# Minibinder variants against a Hyphomicrobiales peptidase domain

This site posed a mixed chemical problem: a binder had to cover aromatic and aliphatic side chains while accommodating the backbone amides and charged groups among them. The target was a peptidase S24/S26A/S26B/S26C domain-containing protein from Hyphomicrobiales, and the binder was a 75-residue minibinder with three helices and a short strand.

Target sequence: MKGEVRTSASAPLVTASVACGFPSPAEDSLERPLDLNELHGIGAPSVFLVRVAGESMTGRGLFPGDIAVVDKARRPRSGCIVVACLNGDFTMKTYLKRGDEVILKAENPAFPDITVPEEADFQVWGVVTGSSRVF

Starting binder: SSAEEQLRALLDEAERILKERGVSEENIEAVKALVREMFERAMRGEKPSEVEIVFESPEAAVDFAISQLIMKYGQ

Backbone model:
């Protein structure tokens, strides 16, 4: 067994920064050779892991250091927890939709809710379907 | 140096994975560029605000990079 790191409670994870904004070099190269139909044809798994870094969701049991399971194929419904990209930053909030208005609700009184402006660069990345914590 | 070795290994494995999937050279380079930037931002100590994307394997990093390209440009 070569996976010594796999046998520990702290499995080896490749961690990347959370900003969803693309770096300039990638955008420059993407404009010219990118084939979106090819990328769609290859596909990607719908489930990803994120590590909770903030405290805005502690009222729903998501604490810093937790690993959340995010399903990108699941359509968000009002009341679910989402990971969303807002103006280049990933955030984790309760998703509330009221007509055309979207509110990203914090589940911690110390944190404000965010009413998403119509002009914002906003997308729901995926729906949180579970979490785990190592003590 | 160890971070550079890890990045090189990650990018080599990402390229291998993408070639096995039949991805064109142009899209391979686009995916690798995004994987590199994500890794380099993490190594610069950029603090995540709410979430930190976690990769268990080179395949997970590739899959995330593909999903980002689709999300950014596939609307």
């Amino acid at each position: 067994m070569k996976g010594e790191v796999r046998t520990s409670a702290s499995a080896p994870l490749v961690t990347a920064s959370v900003a969803c904004g693309f770096p300039s070099p990638a955008e420059d190269s993407l404009e010219r050779p990118l084939d979106l139909n090819e990328l769609h044809g290859i596909g990607a798994p719908s489930v990803f892991l994120v590590r909770v870094a903030g405290e805005s969701m502690t009222g729903r049991g998501l604490f810093p250091g937790d690993i959340a399971v995010v399903d990108k194929a699941r359509r968000p419904r009002s009341g679910c927890i989402v990971v969303a990209c807002l103006n280049g930053d990933f955030t984790m909030k309760t998703y509330l939709k009221r007509g055309d208005e979207v509110i990203l609700k914090a589940e911690n009184p110390a944190f404000p809710d965010i009413t998403v402006p119509e002009e914002a660069d906003f997308q729901v990345w995926g729906v949180v379907t579970g979490s785990s914590r190592v003590f | 140096s160890s971070a550079e070795e890890q990045l090189r290994a990650l990018l080599d494995e990402a390229e291998r994975i993408l070639k096995e999937r039949g991805v064109s050279e142009e899209n391979i380079e686009a995916v690798k560029a995004l994987v590199r930037e994500m890794f380099e931002r993490a190594m610069r100590g950029e603090k995540p605000s709410e979430v930190e994307i976690v990769f268990e394997s080179p395949e997970a990093a590739v899959d995330f990079a593909i999903s980002q390209l689709i999300m950014k440009y596939g609307q």

Structures and binding effects all came from a computational model's assessment of the interface, and none was measured. Each round mutated the parent sequence, meaning the best design up to that point, and was compared with it.

## Round 1: E37Q and Q68M

E37Q and Q68M were together predicted to stabilize the complex, and both were kept. Binder residue 37, in helix 2, still lay against target Pro23, and residue 68, in helix 3, against target Phe22, although binder Phe64 lost target Phe90. Shedding a charge and swapping an amide for a thioether may both have suited these nonpolar rings, but their effects were not separated.

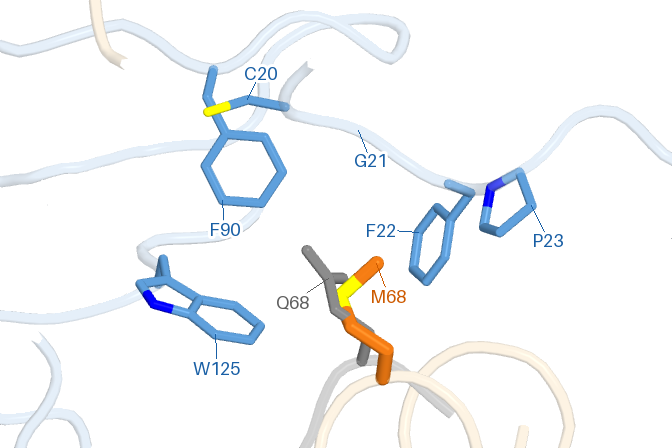
Q68M near target Phe22, Pro23, Phe90 and Trp125, with the old side chain gray, the new one orange and target residues blue. Throughout, dashed lines are the polar contacts of just the one model drawn; the discussion ignores those that don't recur across predictions.

## Round 2: M38R and D63L

The pairing of M38R with D63L was predicted to destabilize the complex and was dropped. In the parent sequence, Met38 of helix 2 touched target Val18, and Asp63 of helix 3 touched target Pro45 and Phe48. The variant had no reliable placement. A charge beside valine may have been costly, though D63L could also have contributed.

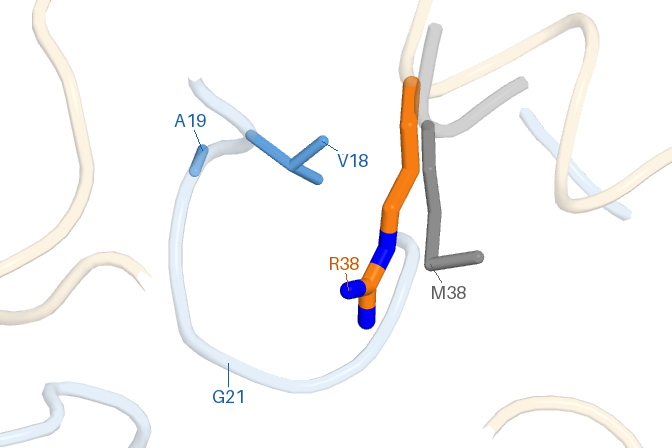
M38R laid onto the parent pose near target Val18, Ala19 and Gly21.

## Round 3: I53P

I53P was predicted to stabilize the complex and entered the parent sequence. At this strand position, isoleucine had touched target Cys20, whereas proline met Gly21 and Phe22. Binder Leu10 gained target Val18, Met38 gained Cys20, and Gln37 hydrogen-bonded to the target's Ser24 backbone. Contacts from binder Ala42, Glu52 and Met68 to target Ala16, Ser17 and Phe22, respectively, disappeared. Proline's compact, rigid ring may have encouraged this repacking.

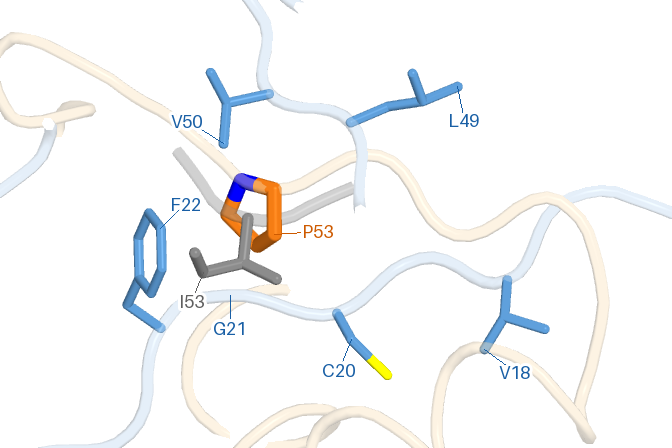
I53P beside target Cys20, Gly21 and Phe22.

## Round 4: L34K and E56Q

L34K plus E56Q was predicted to destabilize the complex greatly, so the parent sequence stood. Binder Leu34, in helix 2, had rested on target Pro23, and loop residue Glu56 on target Leu49. The new contacts could not be established. Replacing leucine with a charged residue was the larger chemical change and a plausible, unproven cause.

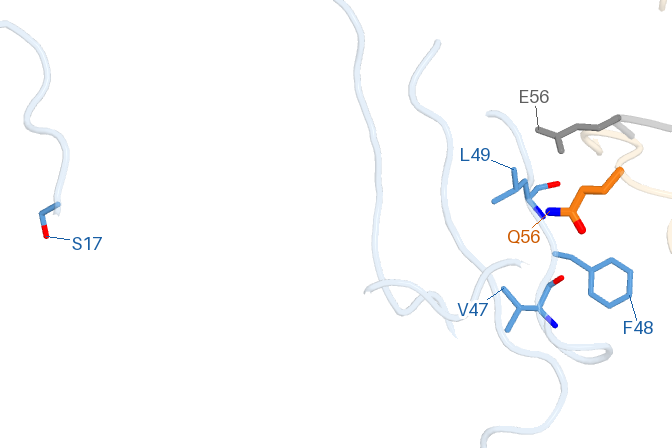
E56Q near target Ser17, Phe48 and Leu49.

## Round 5: F55L

F55L was predicted to destabilize the complex strongly and was set aside. Binder Phe55, in the loop after the strand, had covered target Cys20 and shared a backbone hydrogen bond with target Val18. No dependable binding geometry emerged. Leucine can make the same backbone bond, so its smaller volume may have left the surrounding packing incomplete.

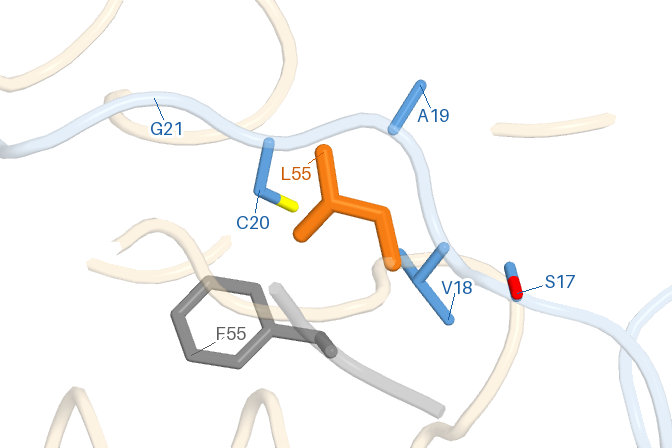
F55L overlaid on the parent pose beside target Val18 and Cys20.

## Round 6: F64V

With F64V came a large predicted destabilization, and phenylalanine was retained. From helix 3, binder Phe64 had reached target Phe22, Phe48 and Trp125. The variant's position was uncertain, but a short, branched valine probably could not span this aromatic cluster, and it is also less favorable in helices.

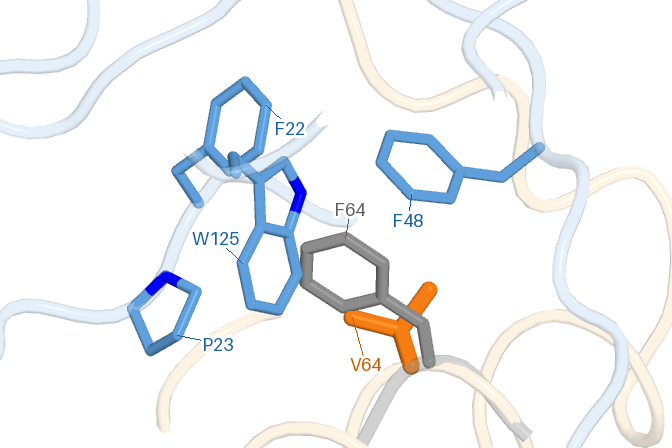
F64V laid onto the parent pose among target Phe22, Phe48 and Trp125.

## Round 7: V51L

V51L was predicted to destabilize the complex severely and was discarded. Val51, on the binder strand, had nestled among target Phe22, Val50, Phe90 and Met92. The model could not place the variant with confidence. Since leucine is also hydrophobic, the likelier problems were its extra length and the loss of valine's strand-favoring beta branch.

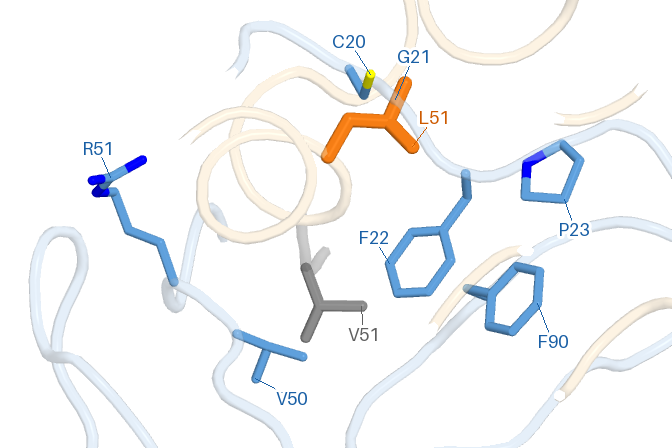
V51L superimposed on the parent pose near target Phe22, Val50 and Phe90.

## Round 8: M38H

For M38H, the prediction was a far less stable complex, and methionine stayed. Binder Met38 had lain along target Cys20, Gly21 and Pro23, with a backbone hydrogen bond to Gly21. Histidine yielded no trustworthy arrangement. A rigid, polar ring may have followed this loop less well than a flexible, nonpolar chain, a reading also consistent with the earlier arginine variant.

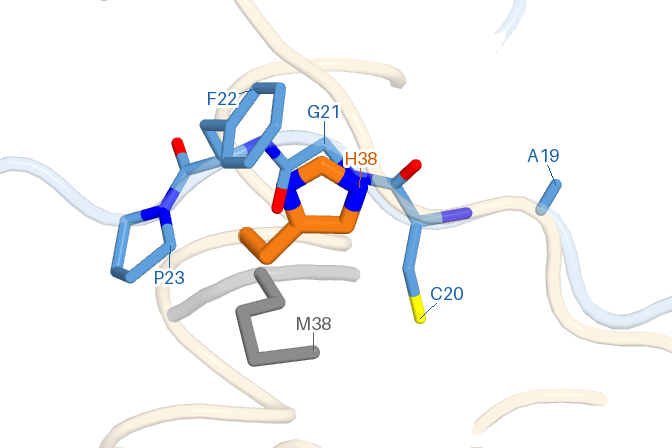
M38H laid onto the parent pose along target Cys20, Gly21 and Pro23.

## Round 9: F55L and A61V

Combined, F55L and A61V were predicted to stabilize the complex, and both were carried forward. Leu55 only grazed target Ala16, Ser17 and Cys20, but Val61, in helix 3, packed against Cys20, where alanine had made no steady contact. Binder Phe39 gained target Cys20, Pro48 gained Phe22, Val51 traded Met92 for Thr91, and Pro58 lost Val18.

Because F55L alone had fared far worse on the same parent sequence, A61V accounted for the reversal, perhaps by filling space vacated by the phenyl ring. Its effect without F55L was not tested.

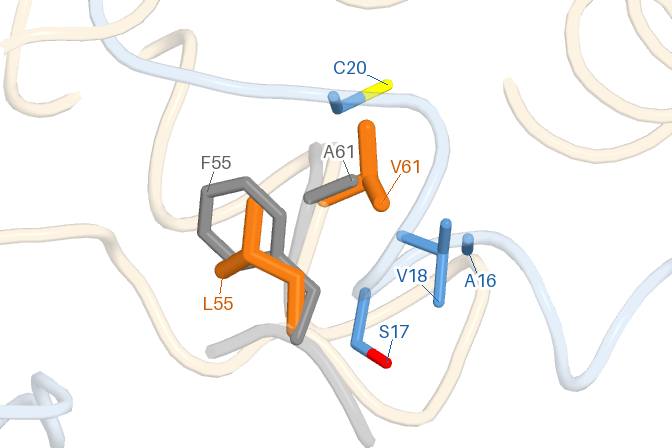
F55L and A61V near target Ala16, Ser17, Val18 and Cys20.

## Round 10: V31S and K47L

V31S and K47L were predicted to destabilize the complex substantially, and neither was kept. Binder Val31, in helix 2, and Lys47, in a loop, had no persistent target partners, and the variant could not be reliably positioned. Interface contacts did not explain this result; the binder's own fold may have suffered.

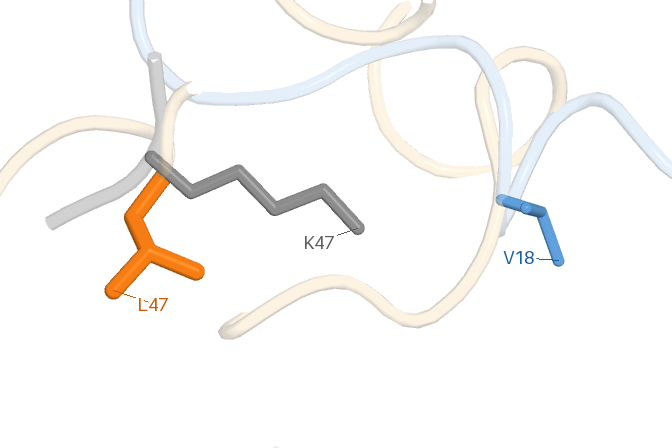
K47L overlaid on the parent pose near target Val18.

## Round 11: A30E and E52Y

A30E with E52Y brought a large predicted destabilization, leaving the parent sequence unchanged. Binder Ala30, in helix 2, had brushed target Leu30 and Leu34, while the backbone of strand residue Glu52 paired with target Arg51. The new interface was unresolved. A carboxylate near leucines, or the loss of one near arginine, could have been responsible.

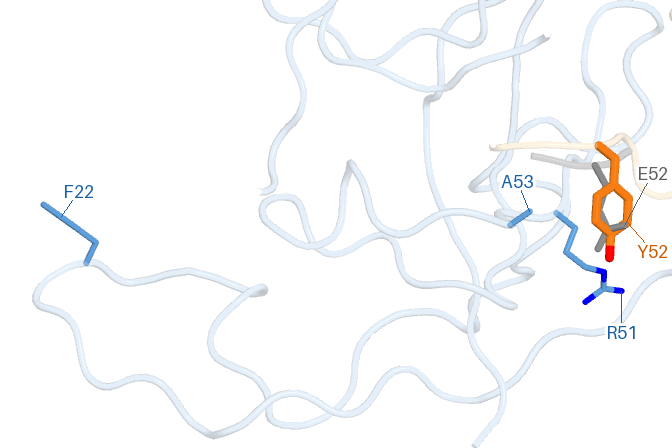
E52Y near target Phe22, Arg51 and Ala53.

## Round 12: L34Y and Q75N

L34Y and Q75N were predicted to destabilize the complex and were not adopted. Binder Tyr34 kept leucine's contact with target Pro23, and terminal residue 75 still only skimmed target Gln123. However, the binder shifted: Gln37 lost its bond to target Ser24, Met38 left Gly21 and Phe39 left Cys20, although Val51 regained Met92. The bulkier tyrosine may have displaced helix 2.

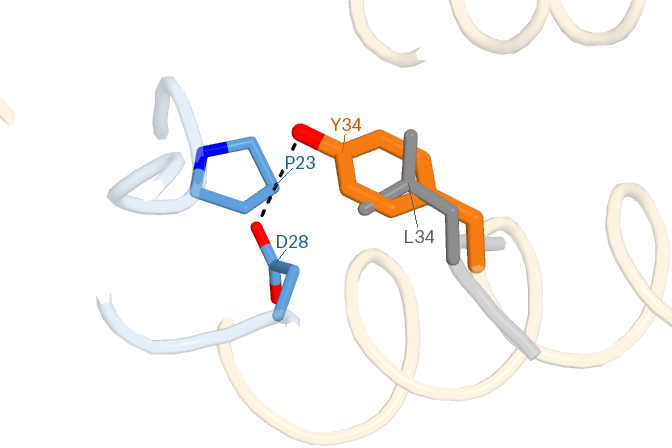
L34Y beside target Pro23 and Asp28.

## Round 13: Q37K and E50Y

Introducing Q37K and E50Y was predicted to destabilize the complex greatly, and both were rejected. Binder Gln37 had touched target Pro23 and bonded to the Ser24 backbone. Binder loop residue Glu50 had paired with the backbone of target Ala53 and Gly54, hydrogen-bonded to Ser56, touched Thr91 and formed a salt bridge with Lys93. No credible pose was obtained, but tyrosine could not have preserved that salt bridge, and lysine may have disturbed the Ser24 bond.

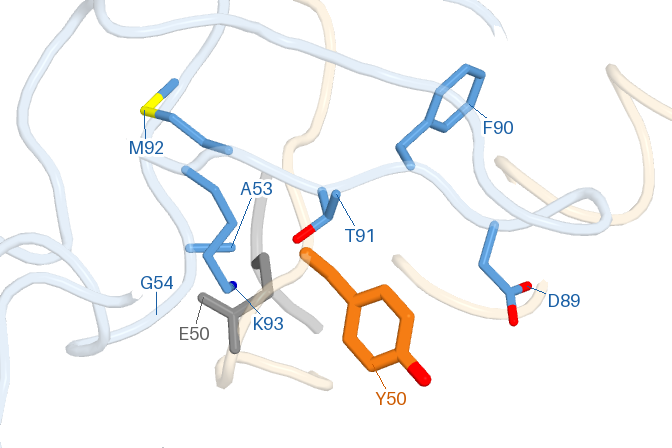
E50Y near target Ala53, Gly54, Thr91 and Lys93.

## Round 14: A42R and K72H

The A42R and K72H variant was predicted to form a much less stable complex and went no further. Binder Ala42, in helix 2, had sat against target Ala19 and Cys20, while Lys72, in helix 3, lightly touched target Asp28 and Gln123. With the new geometry uncertain, crowding by arginine in a space suited to alanine remained only a possibility.

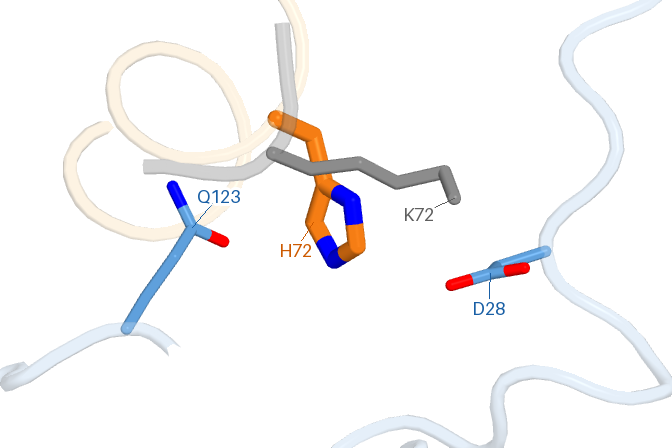
K72H laid onto the parent pose near target Asp28 and Gln123.

## Round 15: V61R and F64Y

V61R and F64Y, both in helix 3, were predicted to destabilize the complex sharply and were dropped. Binder Val61 had covered target Cys20, and Phe64 had met target Phe22, Phe48 and Trp125. The model settled on no clear arrangement. Either mutation could have buried a polar group without a hydrogen-bonding partner.

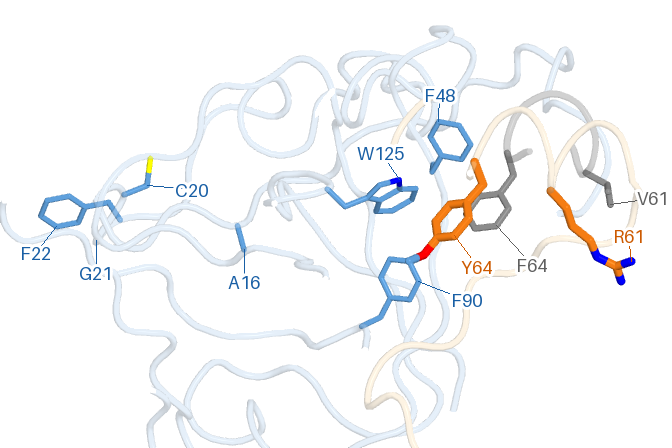
V61R and F64Y near target Cys20, Phe22, Phe48 and Trp125.

## Round 16: E26S

E26S was predicted to stabilize the complex and joined the parent sequence. Early in helix 2, glutamate had scarcely reached target Pro33, whereas serine hydrogen-bonded to its backbone. Binder Leu10 and Phe39 also gained target Ala16, and Glu13 gained Leu13. Serine's hydroxyl can donate a hydrogen bond to a carbonyl, which a carboxylate cannot, and this may explain the gain.

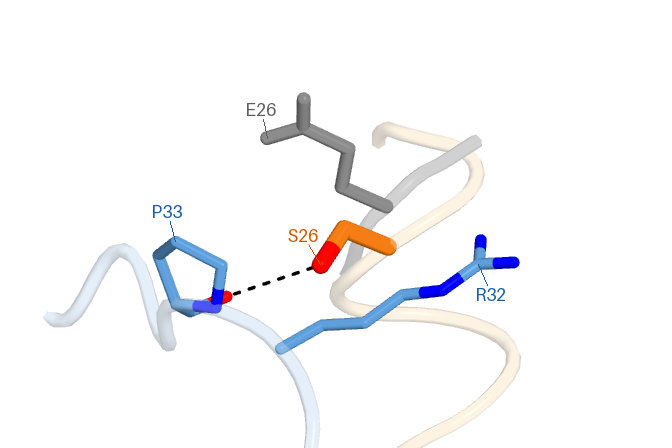
E26S beside target Arg32 and Pro33.

## Round 17: E52R

The charge reversal E52R was predicted to destabilize the complex, so glutamate remained. Backbone pairing with target Arg51 survived, but the salt bridge that Glu52 made with it in this parent sequence was lost. Binder Pro48 left target Phe22 and Phe90, Val51 exchanged Thr91 for Met92, and Glu50 gained Thr91. Placing like charges together probably contributed to the penalty.

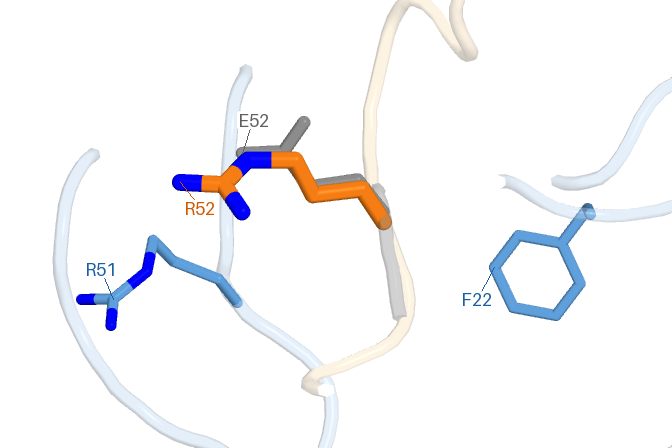
E52R next to target Phe22 and Arg51.

## Round 18: F39I and V51T

Together, F39I and V51T were predicted to destabilize the complex strongly, and neither was retained. Binder Phe39, in helix 2, had covered target Ala16, Ala19 and Cys20, and Val51 had contacted target Phe22, Val50, Phe90 and Thr91. The variant's contacts were indeterminate. Isoleucine may have lacked the ring's reach, while threonine, though shaped like valine, would have brought a hydroxyl into a largely nonpolar pocket.

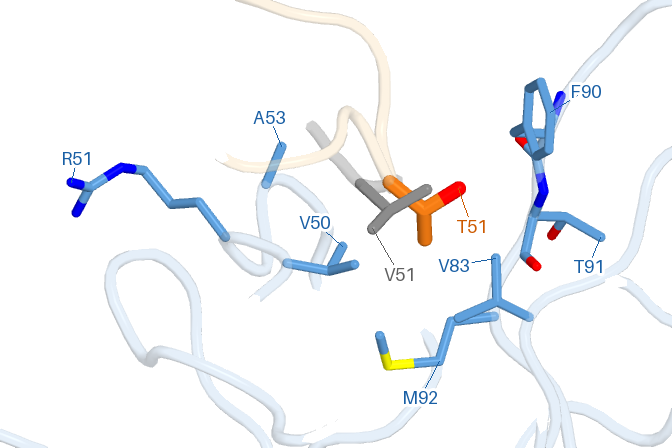
V51T among target Val50, Phe90, Thr91 and Met92.

## Round 19: R41L and M68L

R41L with M68L was predicted to destabilize the complex greatly, and the parent sequence was kept. In helix 2, binder Leu41 still touched target Pro23 but lost arginine's Ser24 contact and its hydrogen bonds to the Phe22 and Pro23 backbone. Binder Leu68 held target Pro23 and Phe90 but, unlike methionine, missed Phe22 and Trp125.

Binder Leu10 and Glu13 also lost contacts, and Gln37 its bond to target Ser24, while Glu50 gained a bond to target Thr91 and Val51 reached Met92. Either leucine may have been too short for its site.

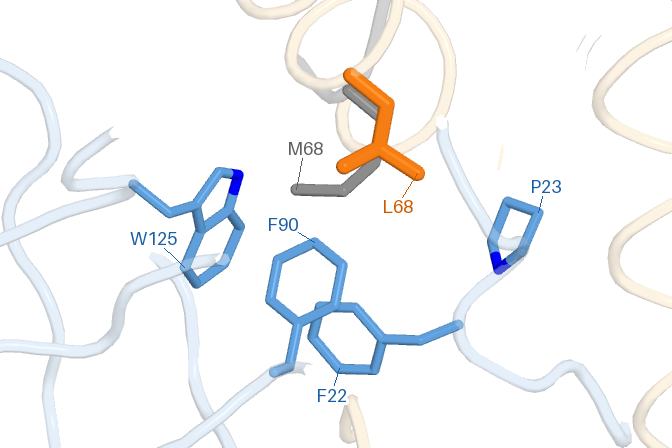
M68L among target Phe22, Pro23, Phe90 and Trp125.

## Final design

The best design carried E26S, E37Q, I53P, F55L, A61V and Q68M, and its complex was predicted to be far more stable than that of the starting binder, with a confidently modelled interface.

Final sequence: SSAEEQLRALLDEAERILKERGVSESNIEAVKALVRQMFERAMRGEKPSEVEPVLESPEAVVDFAISMLIMKYGQ

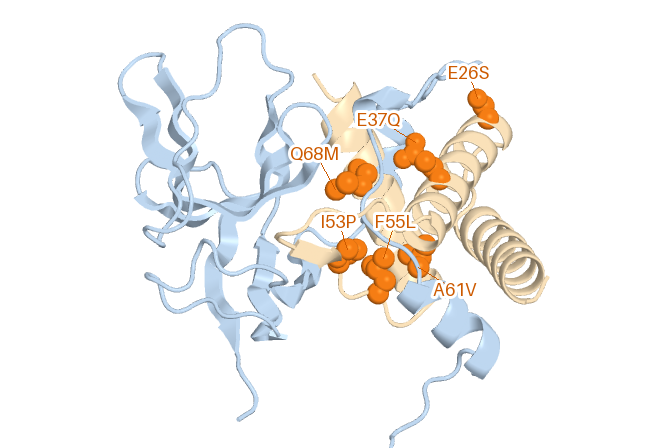
The whole final complex, with the target pale blue, the binder pale orange and side chains that differ from the start shown as orange spheres.

## What the predictions favored

The predictions favored closely fitted nonpolar side chains around the target loop from Cys20 to Pro23. The binder supplied Leu34, flexible Met38, Phe39, compact Pro53 and the Leu55 and Val61 pair. Aromatic Phe64 and long Met68 linked that loop to target Trp125 and its aromatic neighbors, while small, branched Val51 fitted against target Val50 and Phe90.

Polar groups were favored where they had partners. Binder Ser26, Gln37 and Arg41 bonded to the target backbone, acidic Glu52 faced target Arg51, and Glu50 bonded to target Ser56. Backbone pairing along the binder strand and its flanking loops completed this network.

The predictions argued against shrinking binder residue 64, lengthening 51, placing histidine at 38, reversing the charge at 52, or using Leu55 without Val61. Charged residues at nonpolar positions 34, 38, 42 and 61 also looked best avoided, although each was tried only alongside another mutation.